# Fitting an antibody to the acidic loops of an archaeal phage protein

This site is crowded with carboxylates, many of them on loops. Such groups are well solvated, so a binder that covers them must replace the displaced water with hydrogen bonds or opposite charges, placed at the right distance and angle.

The target was a phage protein from Archaea, possibly a single domain of it: MSENLNVTLCYYGISPWEIEVLYGFLNSHFTIIQDEIEANDDDFVSFLDVDIPLTFNDAFFQWFDFKRWEKVKAVFKEMKRRRGSGNALKIVINFSGNPKIGFTIDTEDKQWFDNAIEKIDSVLELLPYHLDPQKIPSDVTEVSYKFDSKSIRWRLNTASSAEKQFMFKGDSWKEIK

The starting binder was an antibody Fv: VH: QVQLVQSGAEVKKPGSSVKVSCKASGGLLFDSSVSWVRQAPGQGLEWMGWIRVRSDYTNYAQKFQGRVIITADESSNTAYMELNSLKSEDTAVYYCAKKNSTTNYRQSSQAGVGLAIWGQGTMVTVSS VL: DIVLTQTPLSLPVSLGDQASISCRSSQSLVDSNGNNKLHWYLQKPGQSPKLLIYKASNRASGVPDRFSGSGSGTDFTLKISRVEAEDLGVYFCSQKVNGKTLTFGAGTKLELK

This is the structural model for those sequences.
Amino acid sequence: MSENLNVTLCYYGISPWEIEVLYGFLNSHFTIIQDEIEANDDDFVSFLDVDIPLTFNDAFFQWFDFKRWEKVKAVFKEMKRRRGSGNALKIVINFSGNPKIGFTIDTEDKQWFDNAIEKIDSVLELLPYHLDPQKIPSDVTEVSYKFDSKSIRWRLNTASSAEKQFMFKGDSWKEIK
Amino acid sequence: QVQLVQSGAEVKKPGSSVKVSCKASGGLLFDSSVSWVRQAPGQGLEWMGWIRVRSDYTNYAQKFQGRVIITADESSNTAYMELNSLKSEDTAVYYCAKKNSTTNYRQSSQAGVGLAIWGQGTMVTVSS
Amino acid sequence: DIVLTQTPLSLPVSLGDQASISCRSSQSLVDSNGNNKLHWYLQKPGQSPKLLIYKASNRASGVPDRFSGSGSGTDFTLKISRVEAEDLGVYFCSQKVNGKTLTFGAGTKLELK
Repeated sequence: MSENLNVTLCYYGISPWEIEVLYGFLNSHFTIIQDEIEANDDDFVSFLDVDIPLTFNDAFFQWFDFKRWEKVKAVFKEMKRRRGSGNALKIVINFSGNPKIGFTIDTEDKQWFDNAIEKIDSVLELLPYHLDPQKIPSDVTEVSYKFDSKSIRWRLNTASSAEKQFMFKGDSWKEIK
Repeated sequence: QVQLVQSGAEVKKPGSSVKVSCKASGGLLFDSSVSWVRQAPGQGLEWMGWIRVRSDYTNYAQKFQGRVIITADESSNTAYMELNSLKSEDTAVYYCAKKNSTTNYRQSSQAGVGLAIWGQGTMVTVSS
Repeated sequence: DIVLTQTPLSLPVSLGDQASISCRSSQSLVDSNGNNKLHWYLQKPGQSPKLLIYKASNRASGVPDRFSGSGSGTDFTLKISRVEAEDLGVYFCSQKVNGKTLTFGAGTKLELK
């Protein structure tokens, strides 16, 4: 079977040099598909969506190497530093799987942005509890996390299936009608 | 197909406060920012602020800083705008508005720009 | 602090006329990506504003092709090739070039002579 693992970088407002640095840390493990798009979100001057074709689990980070992952995180934090408080940046990091796991980082404060980036790994320990088949709605294909600046951690946020959307409220999923 | 339905008209006395609600149906309110815009009778549009529900982040126009509070209740899919210390100059129609959600940035219909979805407006009259 | 100046403030027309509305910005509306972050709205009497043109020249969904936007940097124009009765109302330009603060022009009232 082919071992062609494609990371997709979909972006606008990210410099060629920033993309080249990110490419350099990913190219040893992935084929990189670059998709520069027209800016289409008034809330953000810069946008980067990283779509990783592997499941968010310990095996991924052992294979990819935690030290290399630290360098990737540093690139994201540097992107935020370079834009300051005046130029809004949104980064979305997705891991394939059933369900797909997504992290959105769009906080304006540099410290909270950096905390969100650094705390992605901490979610690994929570996945067995968060993805418990007895708690998660059936047929969910996608789960997203929201970074809570007060508690300085990622929390379950939304989930979706083909026809339904859910919001995590209290200790359970509630369908959004 | 997201629709924004606002609370009804209000008559207020100077010095009081008003809280206008904006409920979304047909989609998720918190996938995009929600702006509040007012229009005094015979006047233009004036931006007051917005909330990005997903990130719990608010941004206020300098003119309203300290008097306006914009909040959201995710469980009821509703945003709120509270304006304090009302004056007769605050008599206006108050609108909530949002852009289309940008959940798929690669779609040819790239409609995450501009305020595409508006509530019906809420008339607030401040009479002395 | 970005100020949008619309001219004229009132534009009397006959049905079938061409109409041209100007929006001039105190600062460039080109963002770091090269996009012109200027939008146009129409507010018909008694209605909420409706988005017509986004990013200077792109028509919003359902907007007839008689509406066109042009311009770059600080000078922008909205044109209507053949004014119809449904086009009457007040036109506003707006900007959000920094992704944070939003401002509107004072408006141009398109009305029958």

Residues are numbered sequentially along each chain, without an antibody numbering scheme. Every structure and binding outcome here was computed, and nothing was measured.

At the start, the target's E38–D43 loop faced both antibody chains, while heavy-chain CDR-H2 lay near target T104 and E108. Each round altered the parent, meaning the best design up to then.

## CDR-H2 and the CDR3 loops

Round 1 made heavy-chain R54→K, in CDR-H2, and predicted binding was weaker than the parent's. Arginine had packed against target T104 and hydrogen-bonded to it, whereas lysine only grazed target D106 and K146. Charge was conserved, so arginine's reach and flat guanidinium group probably mattered.

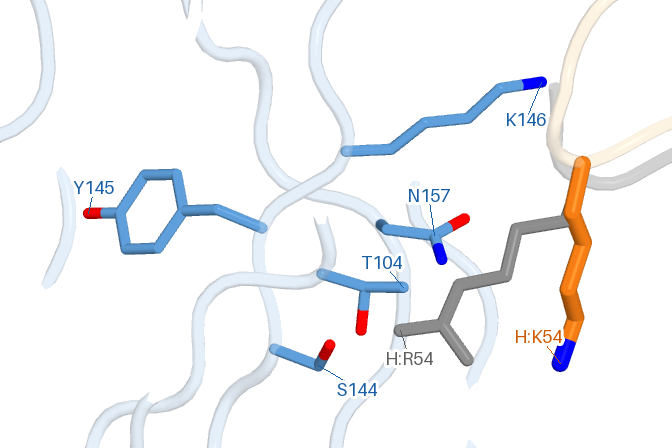
Heavy-chain R54→K near target T104 and K146, with the old side chain gray, the new one orange and target residues blue. Dashes in these pictures mark polar contacts in a single prediction; a bond that most other predictions lack is treated as absent in the text.

Round 2 paired heavy-chain Y105→T in CDR-H3 with light-chain G99→L in CDR-L3, and the prediction was about equivalent, so the parent stayed. Tyrosine had covered target Y12, I37 and F47 and hydrogen-bonded to N40 and D41; threonine kept only F47. Leucine added packing on target D43, F44 and V45, perhaps offsetting the loss.

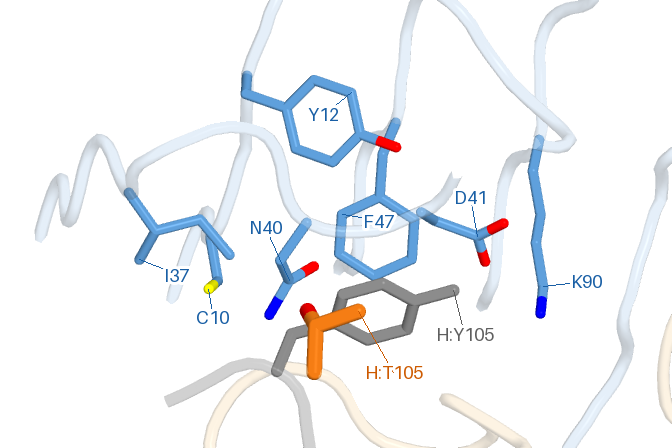
Heavy-chain Y105→T with target Y12, I37, N40, D41 and F47.

Round 3 introduced light-chain K96→R, also in CDR-L3, and the computed verdict was an improvement. Arginine kept lysine's salt bridge to target D43 and also packed against D42. Its broader head apparently suited the adjacent aspartates, even though light-chain K100 lost its bridge to target E108. This design became the parent.

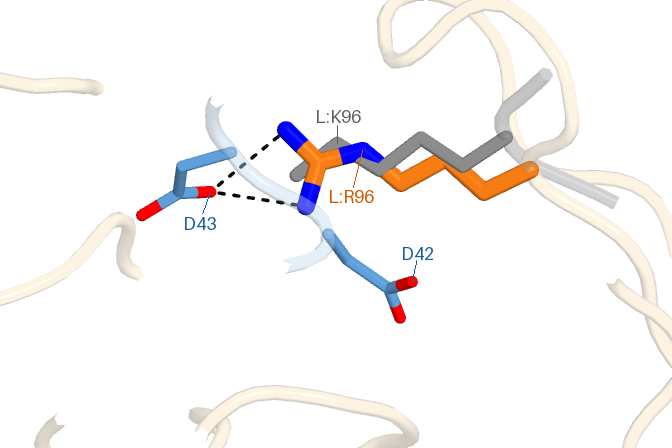
Light-chain K96→R beside target D42 and D43.

## Across the heavy-chain loops

With heavy-chain G27→R and S55→A in round 4, predicted binding stayed about level, and neither was kept. CDR-H1 position 27 had no lasting target contact either way. In CDR-H2, alanine gave up serine's backbone-directed hydrogen bonds at target D106 and E108, but heavy-chain R52 gained one to the D106 backbone, possibly compensating.

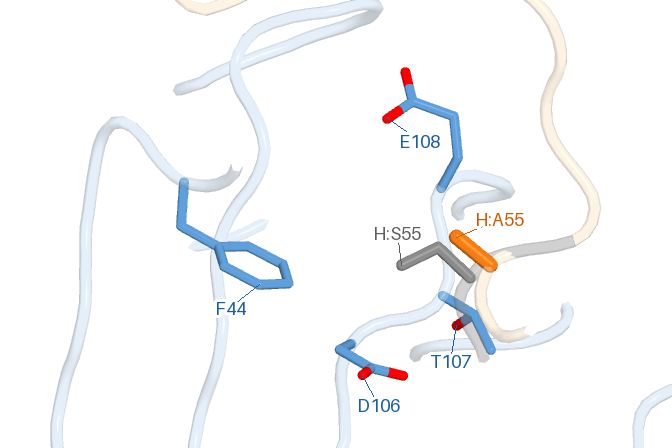
Heavy-chain S55→A near target D106, T107 and E108.

Round 5 combined heavy-chain F30→I in CDR-H1 with V113→L in CDR-H3, and modelled binding was stronger. Phenylalanine had made no persistent contact in the parent, and isoleucine only brushed target K146 and N157. Leucine packed on target N40 and D41, as valine had, but lost D42. These contacts hardly explain the gain, though heavy-chain R52 now packed on and hydrogen-bonded to target D106. Both changes were carried forward, their separate contributions unknown.

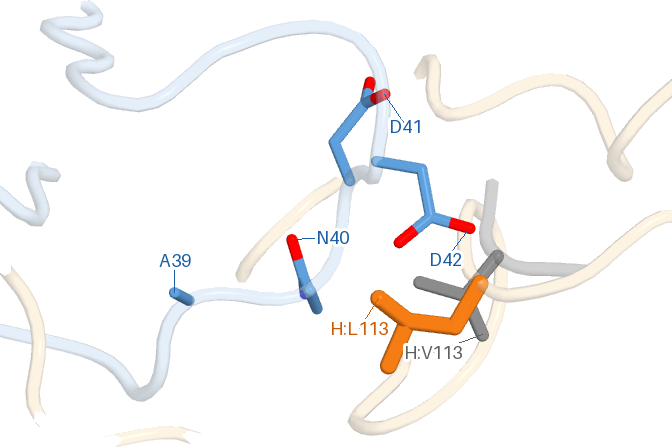
Heavy-chain V113→L alongside target N40, D41 and D42.

Round 6 tested heavy-chain S33→I in CDR-H1, which was predicted to be far worse than the parent. Serine had hydrogen-bonded to target D43, while isoleucine merely pressed against it. Covering a carboxylate with hydrocarbon while removing its partner was the likely cost. The salt bridge between light-chain K37 and target D42 also disappeared.

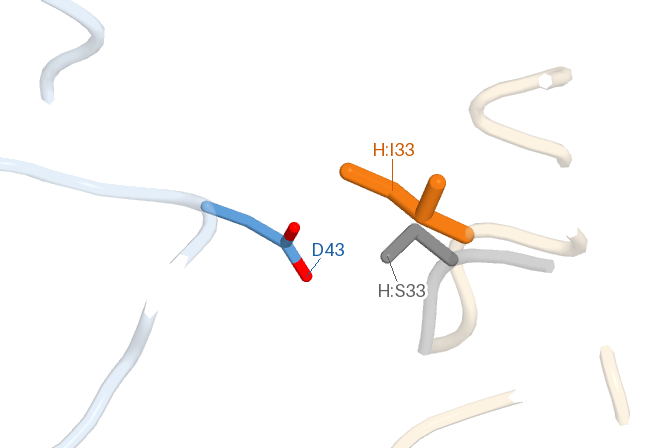
Heavy-chain S33→I next to target D43.

When round 7 introduced heavy-chain S55→Y and S108→R, the computed verdict was impairment. Serine 55 had rested on target T107, and tyrosine added packing and a hydrogen bond at D106. In CDR-H3, arginine exchanged a backbone hydrogen bond with target N40 for a salt bridge to D35. Yet heavy-chain R52 and K99 lost packing on target D106 and D41, respectively, so the additions may have unsettled more useful contacts.

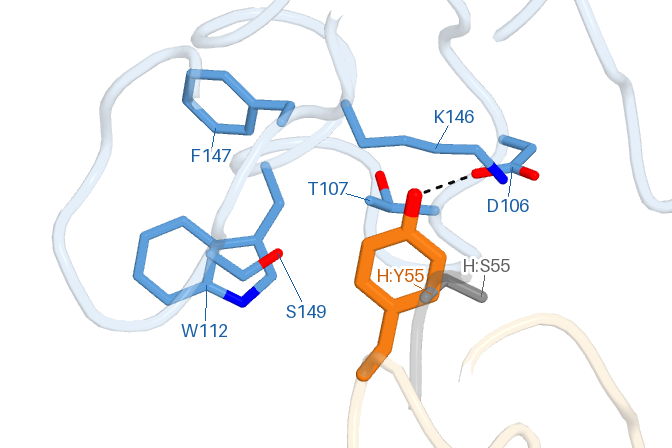
Heavy-chain S55→Y with target D106, T107, W112 and K146.

## The light chain at the aspartate run

Given heavy-chain I30→T and light-chain K37→Y in round 8, expected binding dropped sharply. Threonine lost isoleucine's faint contacts. In CDR-L1, tyrosine packed on target A39 but abandoned lysine's salt bridge to D42. Losing that charge pair is the more plausible cause, although neither change was tested alone.

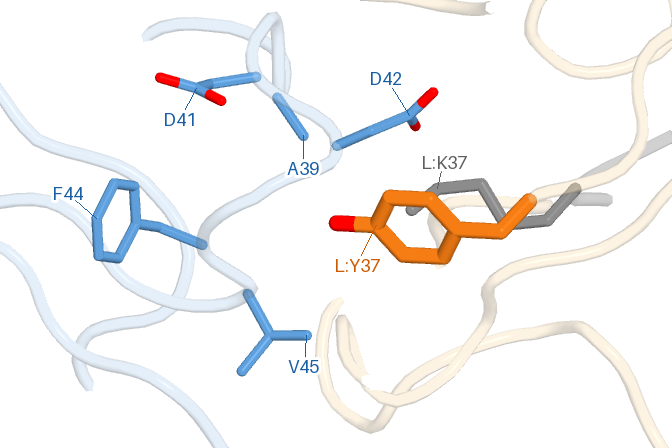
Light-chain K37→Y near target A39, D41 and D42.

In round 9's light-chain R96→N variant, predicted binding was far weaker than the parent's. Arginine had packed on target D42 and D43 and formed a salt bridge with D43. With asparagine, the complex could not be modelled reliably, so its contacts are unknown. A short, neutral amide presumably cannot replace a long cation here.

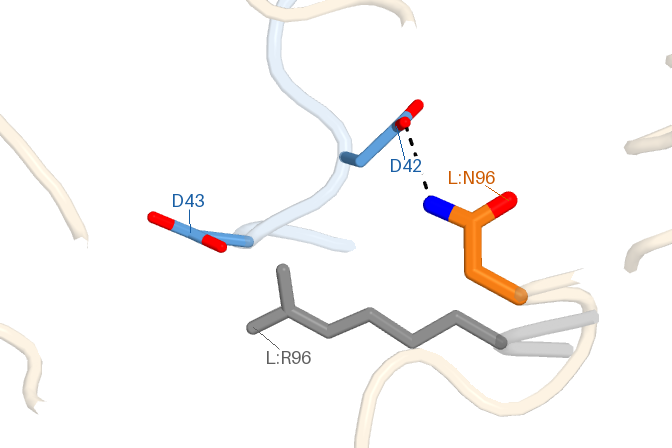
Light-chain R96→N with target D42 and D43.

## CDR-H2 along target T104–E108

Round 10 made heavy-chain Y57→R, and the prediction came out worse. Tyrosine had packed on target E108; arginine did so too and added a salt bridge. However, heavy-chain R52 lost both its packing and its hydrogen bond at target D106. R52 had started as E108's charge partner, so a second arginine may have competed with it.

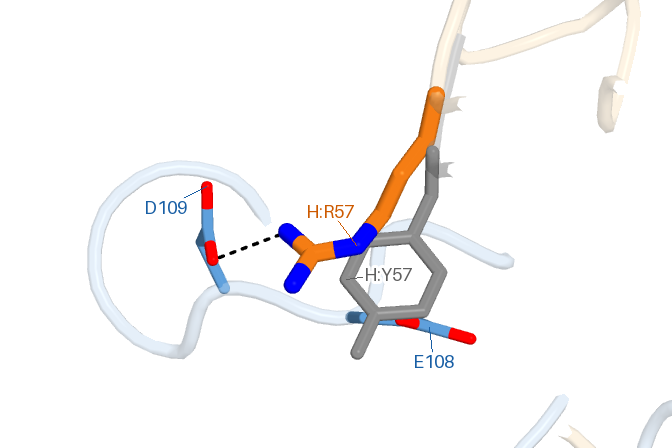
Heavy-chain Y57→R beside target E108 and D109.

Round 11 brought heavy-chain S55→H together with light-chain S32→V, and the modelled result was a large impairment. Histidine extended serine's contact with target T107 to packing and hydrogen bonding at D106. Valine, in CDR-L1, packed on target V45, which serine had only skimmed. Meanwhile heavy-chain R52 and R54 both lost packing on D106. As in round 7, a ring at position 55 may have crowded its neighbours, though the accompanying change could share the blame.

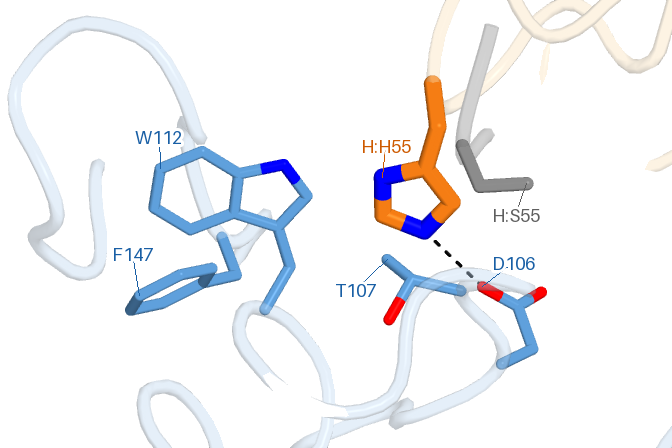
Heavy-chain S55→H near target D106, T107 and W112.

With heavy-chain R54→Y in round 12, predicted binding fell. In this parent, arginine packed on target T104 and D106 and formed a salt bridge with D106. Tyrosine kept the packing, reached K146 and hydrogen-bonded to the target backbone at T104 and Y145, but had no charge. Together with round 1, this suggested that position 54 needed both arginine's charge and its shape.

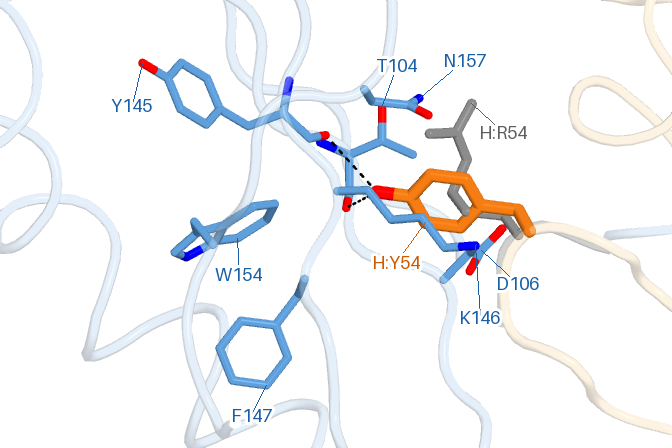
Heavy-chain R54→Y among target T104, D106, Y145 and K146.

## CDR-H3 and CDR-L3

Round 13's heavy-chain S109→Q variant was expected to bind about as strongly as the parent, which was retained. Both side chains only just reached target N40, so this CDR-H3 position seemed peripheral.

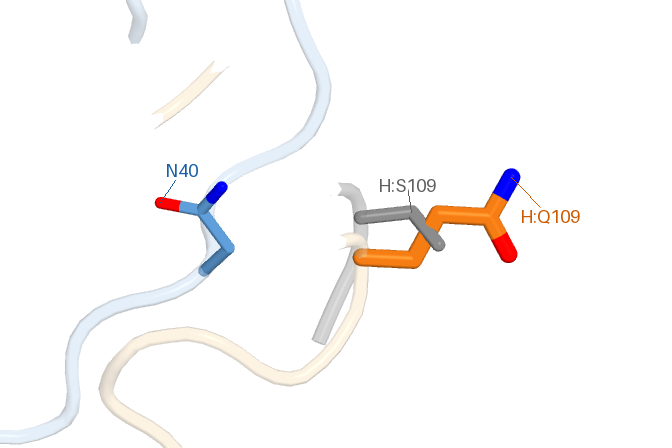
Heavy-chain S109→Q near target N40.

Round 14 combined heavy-chain R106→I with light-chain R96→K, and the pair was predicted to be worse. In CDR-H3, isoleucine lost arginine's packing on target C10 and D35. Lysine kept the bridge to target D43 but lost the packing on D42 and D43. This agreed with round 3, although either change could have contributed.

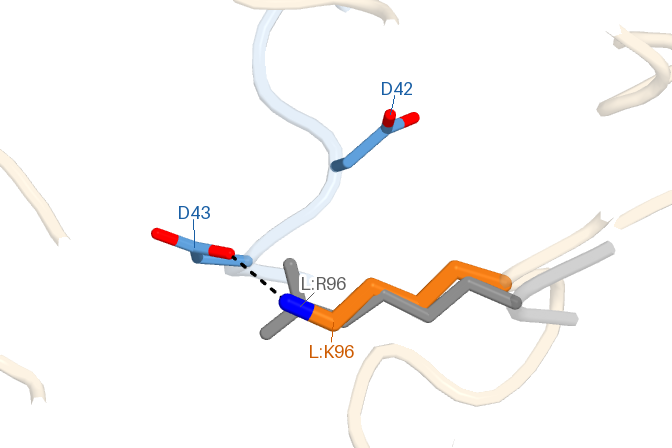
Light-chain R96→K beside target D42 and D43.

Round 15 introduced heavy-chain Y105→K and light-chain G99→P, and the computed verdict was an improvement, so both were kept. Lysine surrendered tyrosine's hydrogen bonds and its packing on target Y12, I37, N40 and F47, and only grazed D49. Proline packed on target D43 and V45, where glycine had just brushed D42, and heavy-chain W50 gained packing on D43. Proline may also have stiffened CDR-L3, but neither change can be credited alone.

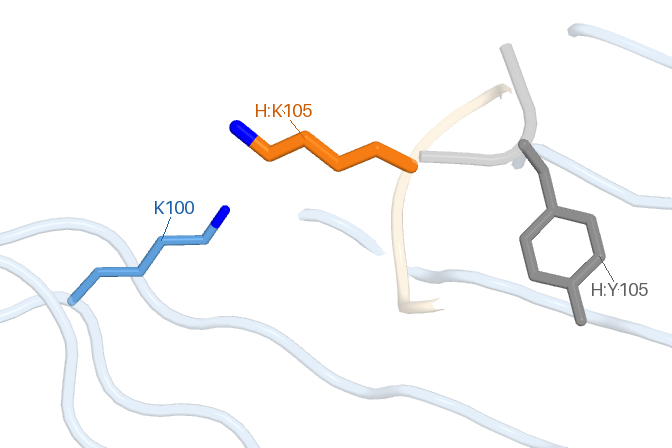
Heavy-chain Y105→K with target K100, the old binder overlaid on the new pose.

## The assembled interface

The best design came from round 15 and carried heavy-chain F30→I, Y105→K and V113→L with light-chain K96→R and G99→P. Its interface was modelled with confidence, and it was predicted to bind far better than the starting antibody.

Its sequences were: VH: QVQLVQSGAEVKKPGSSVKVSCKASGGLLIDSSVSWVRQAPGQGLEWMGWIRVRSDYTNYAQKFQGRVIITADESSNTAYMELNSLKSEDTAVYYCAKKNSTTNKRQSSQAGLGLAIWGQGTMVTVSS VL: DIVLTQTPLSLPVSLGDQASISCRSSQSLVDSNGNNKLHWYLQKPGQSPKLLIYKASNRASGVPDRFSGSGSGTDFTLKISRVEAEDLGVYFCSQRVNPKTLTFGAGTKLELK

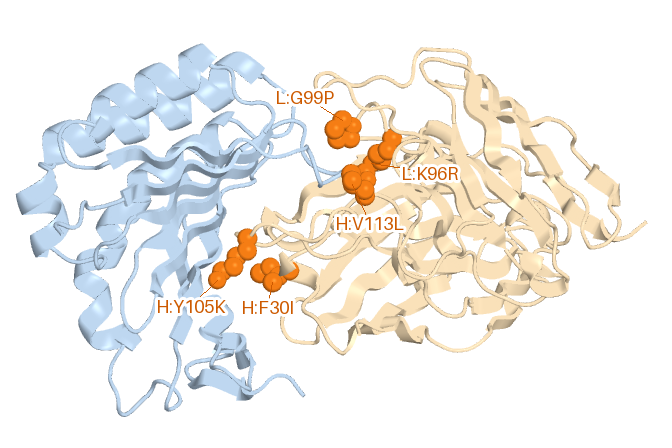
The whole final complex, with the target pale blue, the binder pale orange and side chains that differ from the start as orange spheres.

## What this target wants

The predictions favor surrounding target D41–D43 with cations and hydrogen-bond donors. Light-chain 96 preferred arginine to lysine or asparagine, and heavy-chain 33 preferred serine's hydroxyl to a hydrophobe. Light-chain K37 and H39 and heavy-chain K99 completed this network. At its edges, heavy-chain L113 and light-chain P99 supplied nonpolar packing, though each arrived with another change. The aromatic ring at heavy-chain 105 was dispensable in both pairings tried.

Along target T104–E108, the predictions favor arginine at heavy-chain 54, tyrosine over arginine at 57, and probably a small residue at 55, leaving heavy-chain R52 room to reach target D106. They disfavor removing the aspartates' polar partners, and adding bulk or charge that wins a new contact by displacing an established one.